# Minibinder replacements against a Mycobacteriaceae VOC domain-containing protein

The target was a VOC domain-containing protein from Mycobacteriaceae.

Target sequence: MTSGHRLTHVGLCVRDIERSTEFYCAAMGFVKVRQMYVDDDATARLLDVDDLVLELVYLERDGVRLELLGYARPGTIGATGPRAMNALGFTHLSFRVDDVDALAGTIVAHGGQLLAGRTVIFSGKSRGLMLTDPDGNLLELIERTPPS

Starting binder sequence: NPEIEALREQIRALQRPMDALQDALKELRKELARRGGGDIAIKRAIAAKERQVDALARQIRPLRRQIVRLKDAQ

This is the structural model for those sequences.
Amino acid sequence: MTSGHRLTHVGLCVRDIERSTEFYCAAMGFVKVRQMYVDDDATARLLDVDDLVLELVYLERDGVRLELLGYARPGTIGATGPRAMNALGFTHLSFRVDDVDALAGTIVAHGGQLLAGRTVIFSGKSRGLMLTDPDGNLLELIERTPPS
Amino acid sequence: NPEIEALREQIRALQRPMDALQDALKELRKELARRGGGDIAIKRAIAAKERQVDALARQIRPLRRQIVRLKDAQ
Repeated sequence: MTSGHRLTHVGLCVRDIERSTEFYCAAMGFVKVRQMYVDDDATARLLDVDDLVLELVYLERDGVRLELLGYARPGTIGATGPRAMNALGFTHLSFRVDDVDALAGTIVAHGGQLLAGRTVIFSGKSRGLMLTDPDGNLLELIERTPPS
Repeated sequence: NPEIEALREQIRALQRPMDALQDALKELRKELARRGGGDIAIKRAIAAKERQVDALARQIRPLRRQIVRLKDAQ
């Protein structure tokens, strides 16, 4: 670990923080490690969201911390459909998966969506699937390559 | 707004024990990992504290909704 600074989390804005917490924990294998409620002026100024009422939920797996942000006030803005992969910005989460069909089924059962036409077979016979979480955030599943 | 500040104080009173539970959970998860992940007593202690956090979160939720209503009415 380097002195001076540390990467602590990646933030993800969601429309319904209870739904998204359930989704990432039950379908995607995250563990909820902290939640907190804020509506103070310093946070509103830092985030540039006037007079907010915000819930934060911190989820962890595989050494990664995901921060879900739920704005009870003023709610969320922006498109809810899947983003173009070549639009500027953070694009997706990716998972190596032993059974992509089982996980895709679990994702859909918890409110995610398998994207039509976004299933491929790579030259090594491993599969790739693109899905979304309940808000349209992209989830990539890459089949774990069997040993040769 | 004194009504909003009263609600904030109620939330803080619930959030303080929630924070204490979450700190304890962090230590229990570290201990579980150090023991290889299978310790049943630690797993049960974690589950019990998680339920307590969830109960406090359920109490905070309506207070937050009231703050939203008051802020929207201004």

Every structure and binding outcome here was predicted by computer, and none was measured.

## Trial 1: D19Q/K71E

D19Q/K71E was expected to reduce affinity sharply relative to the starting design, the first incumbent. The variant could not be placed reliably on the target. Binder D19, in helix 1, had formed a salt bridge with target R34. Binder K71, in helix 2, had paired with target D39 and D51, hydrogen-bonded to the L52 backbone and rested against V53 and R73. Glutamate would probably be repelled by those aspartates, although D19Q may also have contributed.

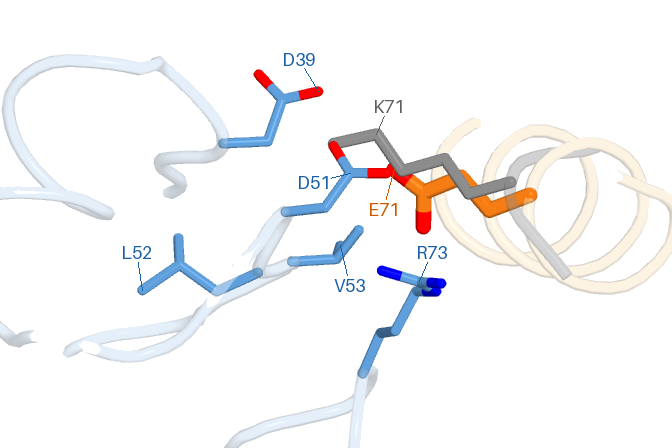
K71E overlaid on the earlier design's pose near target D39, D51, L52, V53 and R73, with the old side chain gray, the new one orange and target residues blue. Only one of the repeated predictions is pictured each time, with dashes for its possible hydrogen bonds; the text counts only contacts that most of the models share.

## Trial 2: R8A/K71E

A large drop in affinity was predicted for R8A/K71E. Again, no dependable pose emerged. Binder R8, in helix 1, had formed a salt bridge with target D39, so this pair removed both positive partners of that loop residue. Sharing K71E with the previous trial made the charge reversal a likely cause, without isolating it.

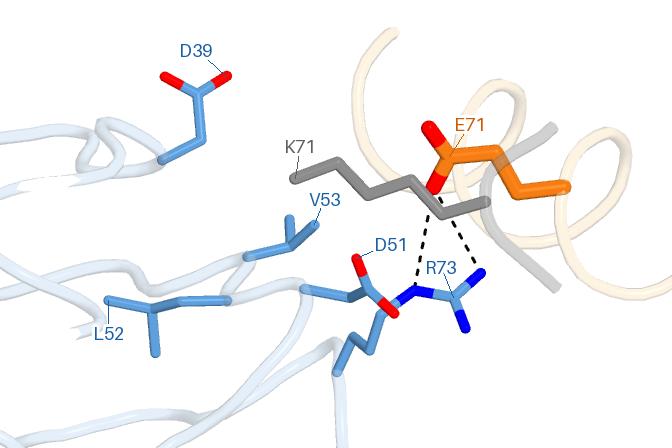
K71E beside target D39, D51, L52, V53 and R73.

## Trial 3: D54E/R61K

D54E/R61K was expected to leave affinity essentially unchanged, and the incumbent stayed. Both positions lay in binder helix 2. K61 preserved the arginine's salt bridge with target E18, whereas E54 lost the aspartate's pairing with target K32. That suggested the K32 bridge was dispensable and that either positive side chain could serve at 61.

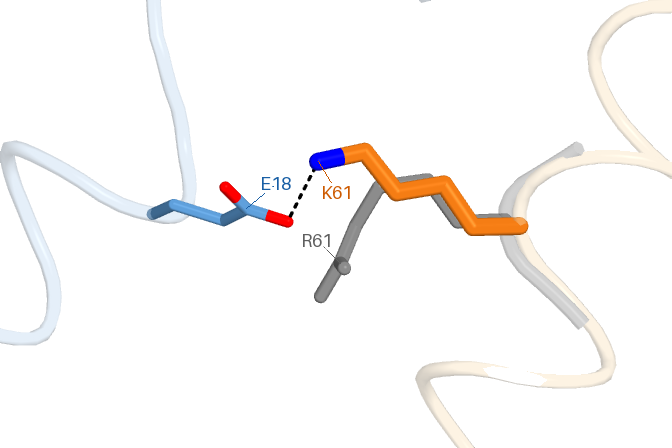
R61K next to target E18.

## Trial 4: D19E

With D19E, predicted affinity stayed about level, so the replacement was not kept. The longer acid only grazed target R34, giving up the salt bridge. Binder R64 also lost its bridge to target E55, while binder Q15 settled against target Y37. Exposed ion pairs compete with water and often contribute little, which may explain the tolerance.

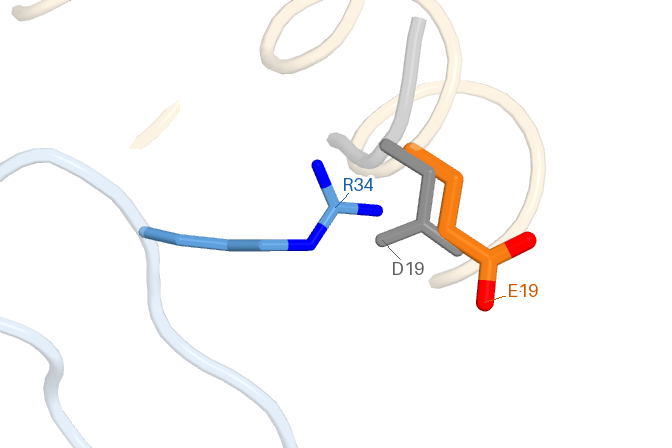
D19E next to target R34.

## Trial 5: R29A

R29A was expected to reduce affinity. From binder helix 1, the arginine had lain against target V31 and hydrogen-bonded to the backbone of K32. Alanine made no lasting contact. With only this residue changed, the likely lesson was that reaching this strand took a long side chain, ideally one able to donate a hydrogen bond.

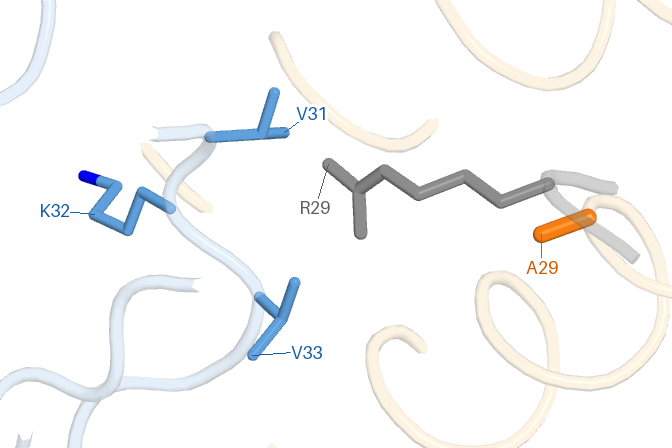
R29A with target V31, K32 and V33.

## Trial 6: Q22R/R64K

Expected affinity fell steeply with Q22R/R64K. The model found no trustworthy binding arrangement. Binder Q22, in helix 1, had touched target R34 and hydrogen-bonded to the Q35 backbone. Binder R64, in helix 2, had leaned on target Y37 and paired with E55. Arginine at 22 may have been repelled by target R34, but its effect could not be separated from the lysine's.

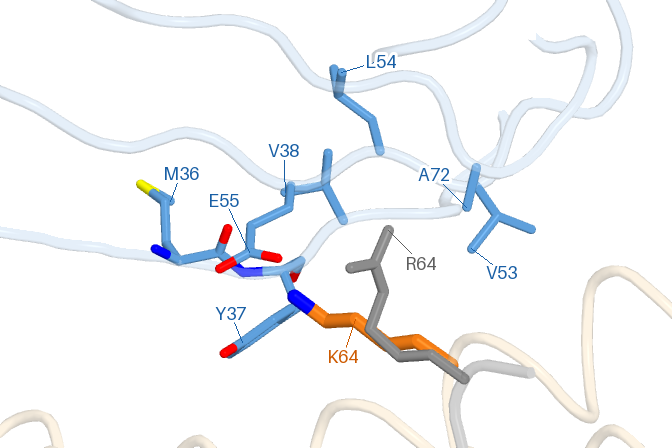
R64K superimposed on the earlier design's pose, among target M36, Y37, V38, V53, L54, E55 and A72.

## Trial 7: R64Y/V68M

The pair R64Y/V68M was predicted to lower affinity. Binder Y64 contacted target Y37 and V53, and binder R61 took over the bridge to target E55. Methionine at 68 kept the valine's contacts with target V53 and A72 but not R73. Nearby, binder K71 lost its hold on target D39, L52 and V53, so the new side chains may have unsettled that lysine.

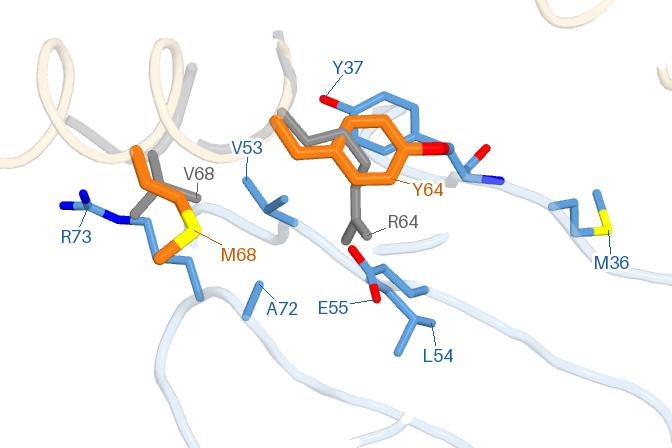
R64Y/V68M with target M36, Y37, V53, L54, E55, A72 and R73.

## Trial 8: R8Y/V68E

R8Y/V68E was expected to reduce affinity greatly. No credible pose was available to inspect. Tyrosine removed the charge that binder R8 had offered target D39. Binder V68 had nestled against target V53, A72 and R73, where a glutamate could be costly to partly bury despite the neighboring arginine. Either change could have been responsible.

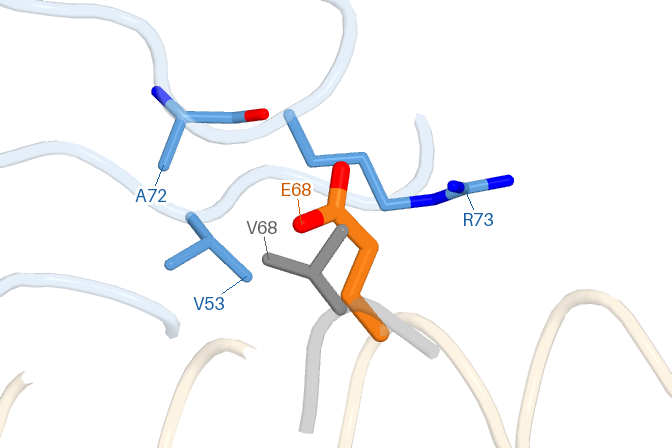
V68E near target V53, A72 and R73.

## Trial 9: A57P/R64W

A57P/R64W was expected to enhance affinity and became the incumbent. Binder W64 gave up the arginine's bridge to target E55, which binder R61 picked up, and spread across target Y37, V38, D39, V53 and L54. In helix 2, P57 pressed against target Q35, which alanine had only brushed.

Binder Q15 moved its hydrogen bond from the backbone of target Y37 to that of Q35, while binder Q22 and R29 lost theirs to the target backbone. The tryptophan's broad coverage plausibly outweighed those losses, although neither replacement was tested alone.

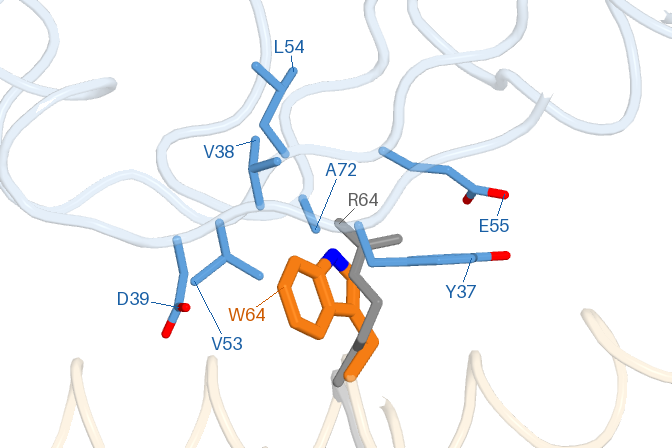
R64W among target Y37, V38, D39, V53, L54, E55 and A72.

## Trial 10: R8E

Against the new incumbent, R8E brought a large reduction in expected affinity. The binder's salt bridge with target D39 gave way to two negative charges in close proximity. Further along helix 1, binder M18 and R29 slipped off target Q35 and V31, respectively. This single replacement strongly suggested that an acid was unsuitable opposite D39.

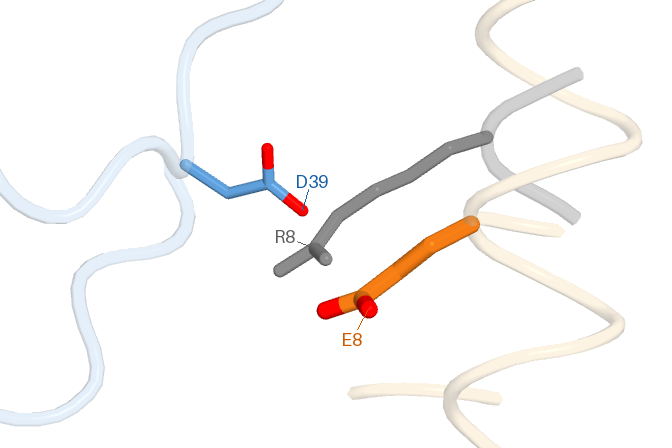
R8E facing target D39.

## Trial 11: P57S/D72I

P57S/D72I was predicted to weaken binding substantially. Binder S57 gained hydrogen bonds to target Q35 and Y37, but isoleucine at 72 scarcely reached target R73, the aspartate's former salt-bridge partner. Binder K71 also lost a hydrogen bond to the target D39 backbone. Loosening this end of helix 2 was a plausible cause, though the serine could not be excluded.

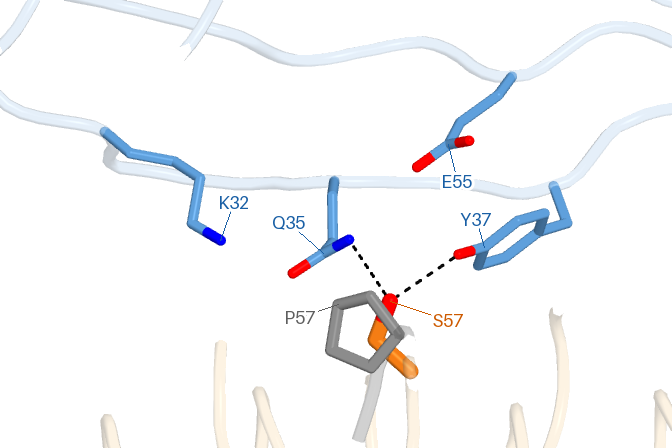
P57S with target K32, Q35, Y37 and E55.

## Trial 12: K71H

On its own, K71H was expected to reduce affinity severely. Histidine still touched target D51 and R73, but the salt bridges to D39 and D51 disappeared, along with hydrogen bonds to the D39 and L52 backbones. Shorter and mostly neutral, histidine apparently could not substitute for lysine's charged tip. That reading also fitted both earlier K71E variants.

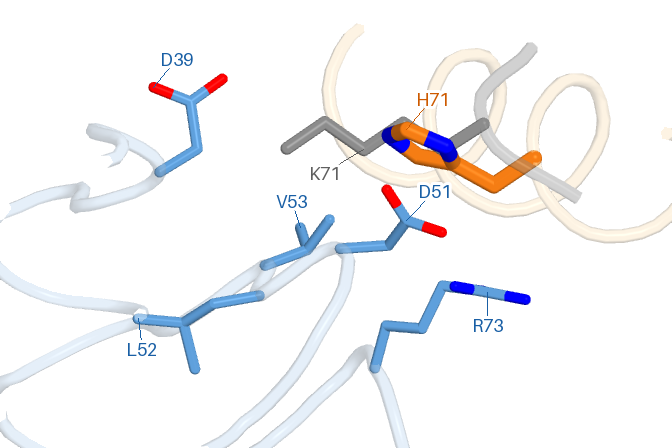
K71H among target D39, D51, L52, V53 and R73.

## Trial 13: I40V/W64Q

Expected affinity rose with I40V/W64Q, and this variant took over as the incumbent. Binder position 40, in helix 2, had no persistent target contact with either residue. Q64 covered less surface than tryptophan, but stayed against target Y37 and V53 and added a hydrogen bond to the L54 backbone. Binder I67 now reached target D39.

A well-placed polar group may therefore have been worth more than bulk at 64, although an indirect effect of I40V remained possible.

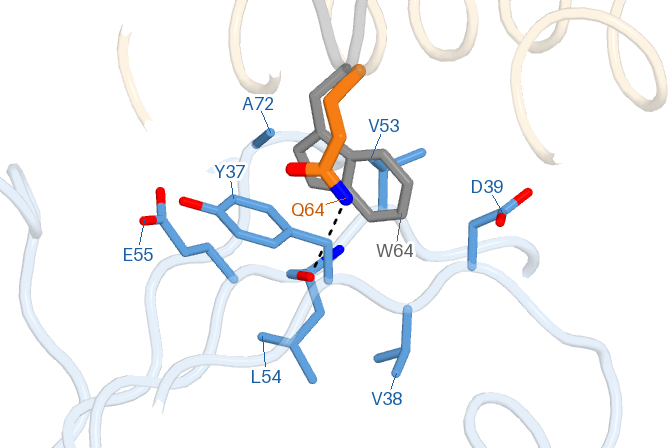
W64Q with target Y37, V38, D39, V53, L54, E55 and A72.

## Trial 14: Q22F

Q22F was expected to enhance affinity and was carried forward. Where glutamine had touched only target R34, phenylalanine lay along K32, V33, R34 and Q35. Binder R29 also regained its hydrogen bond to the target K32 backbone. Lysine and arginine have long hydrocarbon stems, so this polar-looking strand probably offered a good surface for a flat ring.

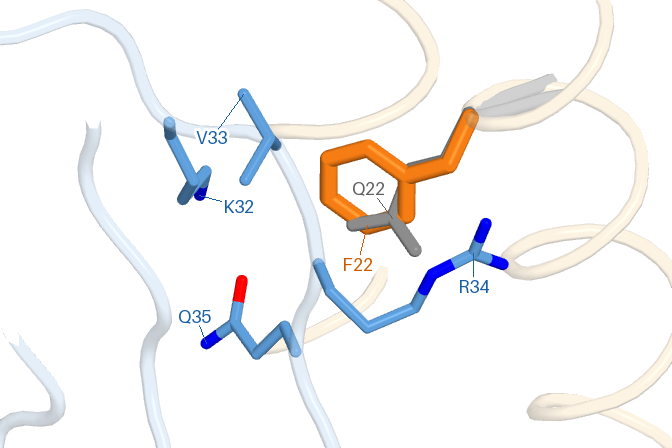
Q22F alongside target K32, V33, R34 and Q35.

## Trial 15: E50T/P57A

No appreciable change in affinity was predicted for E50T/P57A, leaving the incumbent in place. Binder position 50, in helix 2, made no sustained target contact before or after. At 57, proline and alanine both merely skimmed target Q35 and Y37. The proline thus seemed unnecessary in this background.

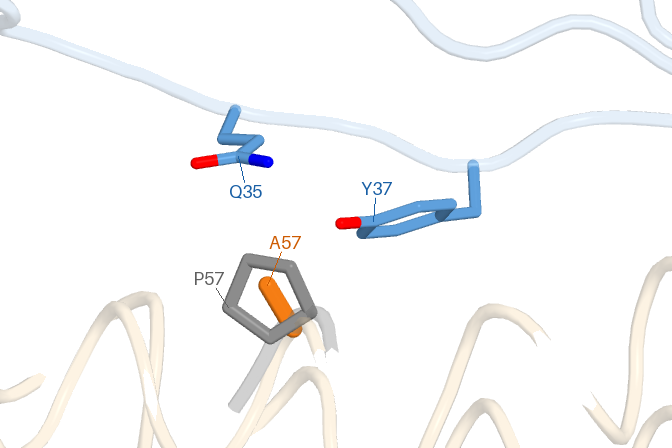
P57A near target Q35 and Y37.

## Trial 16: R8K/F22I

R8K/F22I was expected to reduce affinity by a wide margin. Binder K8 hydrogen-bonded to the backbone of target D39 but lacked the arginine's salt bridge. Binder I22 retained target V33 and R34 while losing K32 and Q35, and binder D19 and R29 lost hydrogen bonds to the same strand. Charge and hydrophobicity were conserved, so side-chain shape probably mattered at one or both positions.

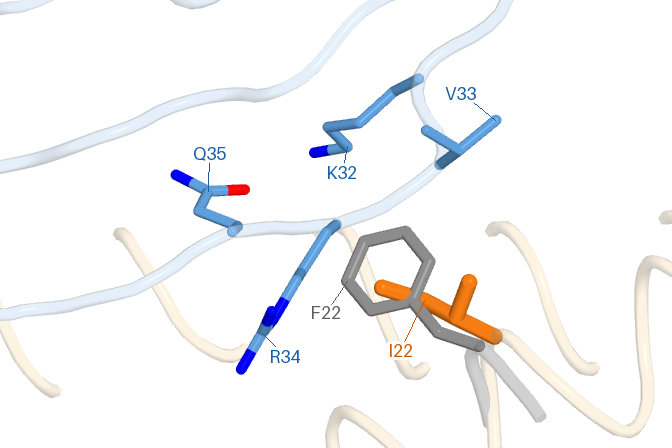
F22I beside target K32, V33, R34 and Q35.

## Trial 17: M18V/D19W

The prediction for M18V/D19W was reduced affinity. In helix 1, binder M18 had rested on target Q35 and Y37, whereas valine hardly reached Q35. Tryptophan at 19 made only glancing contact with target R34, losing the aspartate's salt bridge and backbone hydrogen bond. Since D19E had earlier shed that bridge harmlessly, the shorter residue at 18 was a reasonable but unproven suspect.

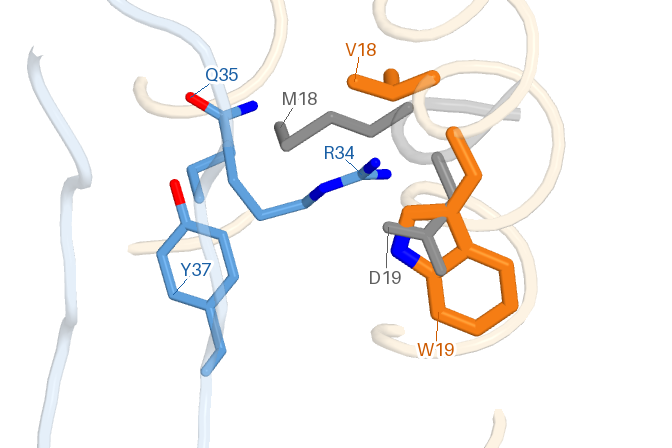
M18V/D19W with target R34, Q35 and Y37.

## The resulting design

The best design came from trial 14 and carried Q22F/I40V/A57P/R64Q relative to the start. It was expected to have much higher affinity than the starting binder, and its interface was modelled with confidence.

Final binder sequence: NPEIEALREQIRALQRPMDALFDALKELRKELARRGGGDVAIKRAIAAKERQVDALPRQIRPLQRQIVRLKDAQ

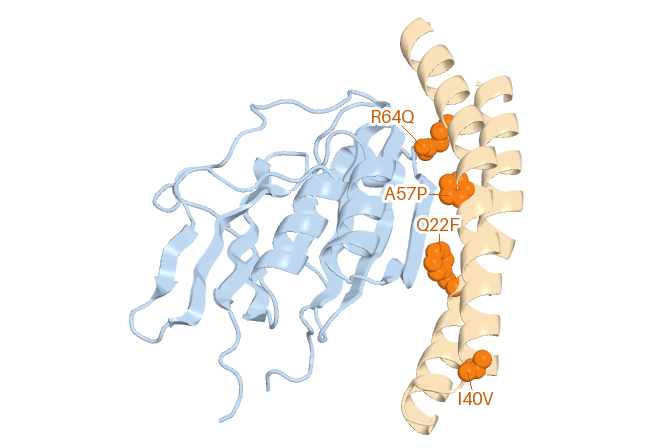
The whole final complex, with the target pale blue, the binder pale orange and side chains that differ from the start shown as orange spheres.

## What the predictions favored against this target

The predictions favored positive charge at the target's acidic loop residues, with binder R8 facing D39 and binder K71 reaching both D39 and D51. Glutamate at 8 and histidine at 71 were each very costly alone, and every variant that changed either position fared much worse.

Along the target strand from V31 to Y37, they favored an aromatic ring at binder 22 and a long hydrogen-bond donor such as arginine at 29, where alanine was unfavorable. More tentatively, they supported methionine at 18 and argued against arginine or isoleucine at 22.

In binder helix 2, the preferred design had glutamine at 64, lying against target Y37 and V53 and bonding to the L54 backbone. A compact hydrophobic valine at 68 and an aspartate at 72, opposite target R73, looked worth keeping, though both were changed only in pairs. Binder positions 50 and 54 appeared more forgiving, as did the choices of aspartate or glutamate at 19, proline or alanine at 57, and arginine or lysine at 61.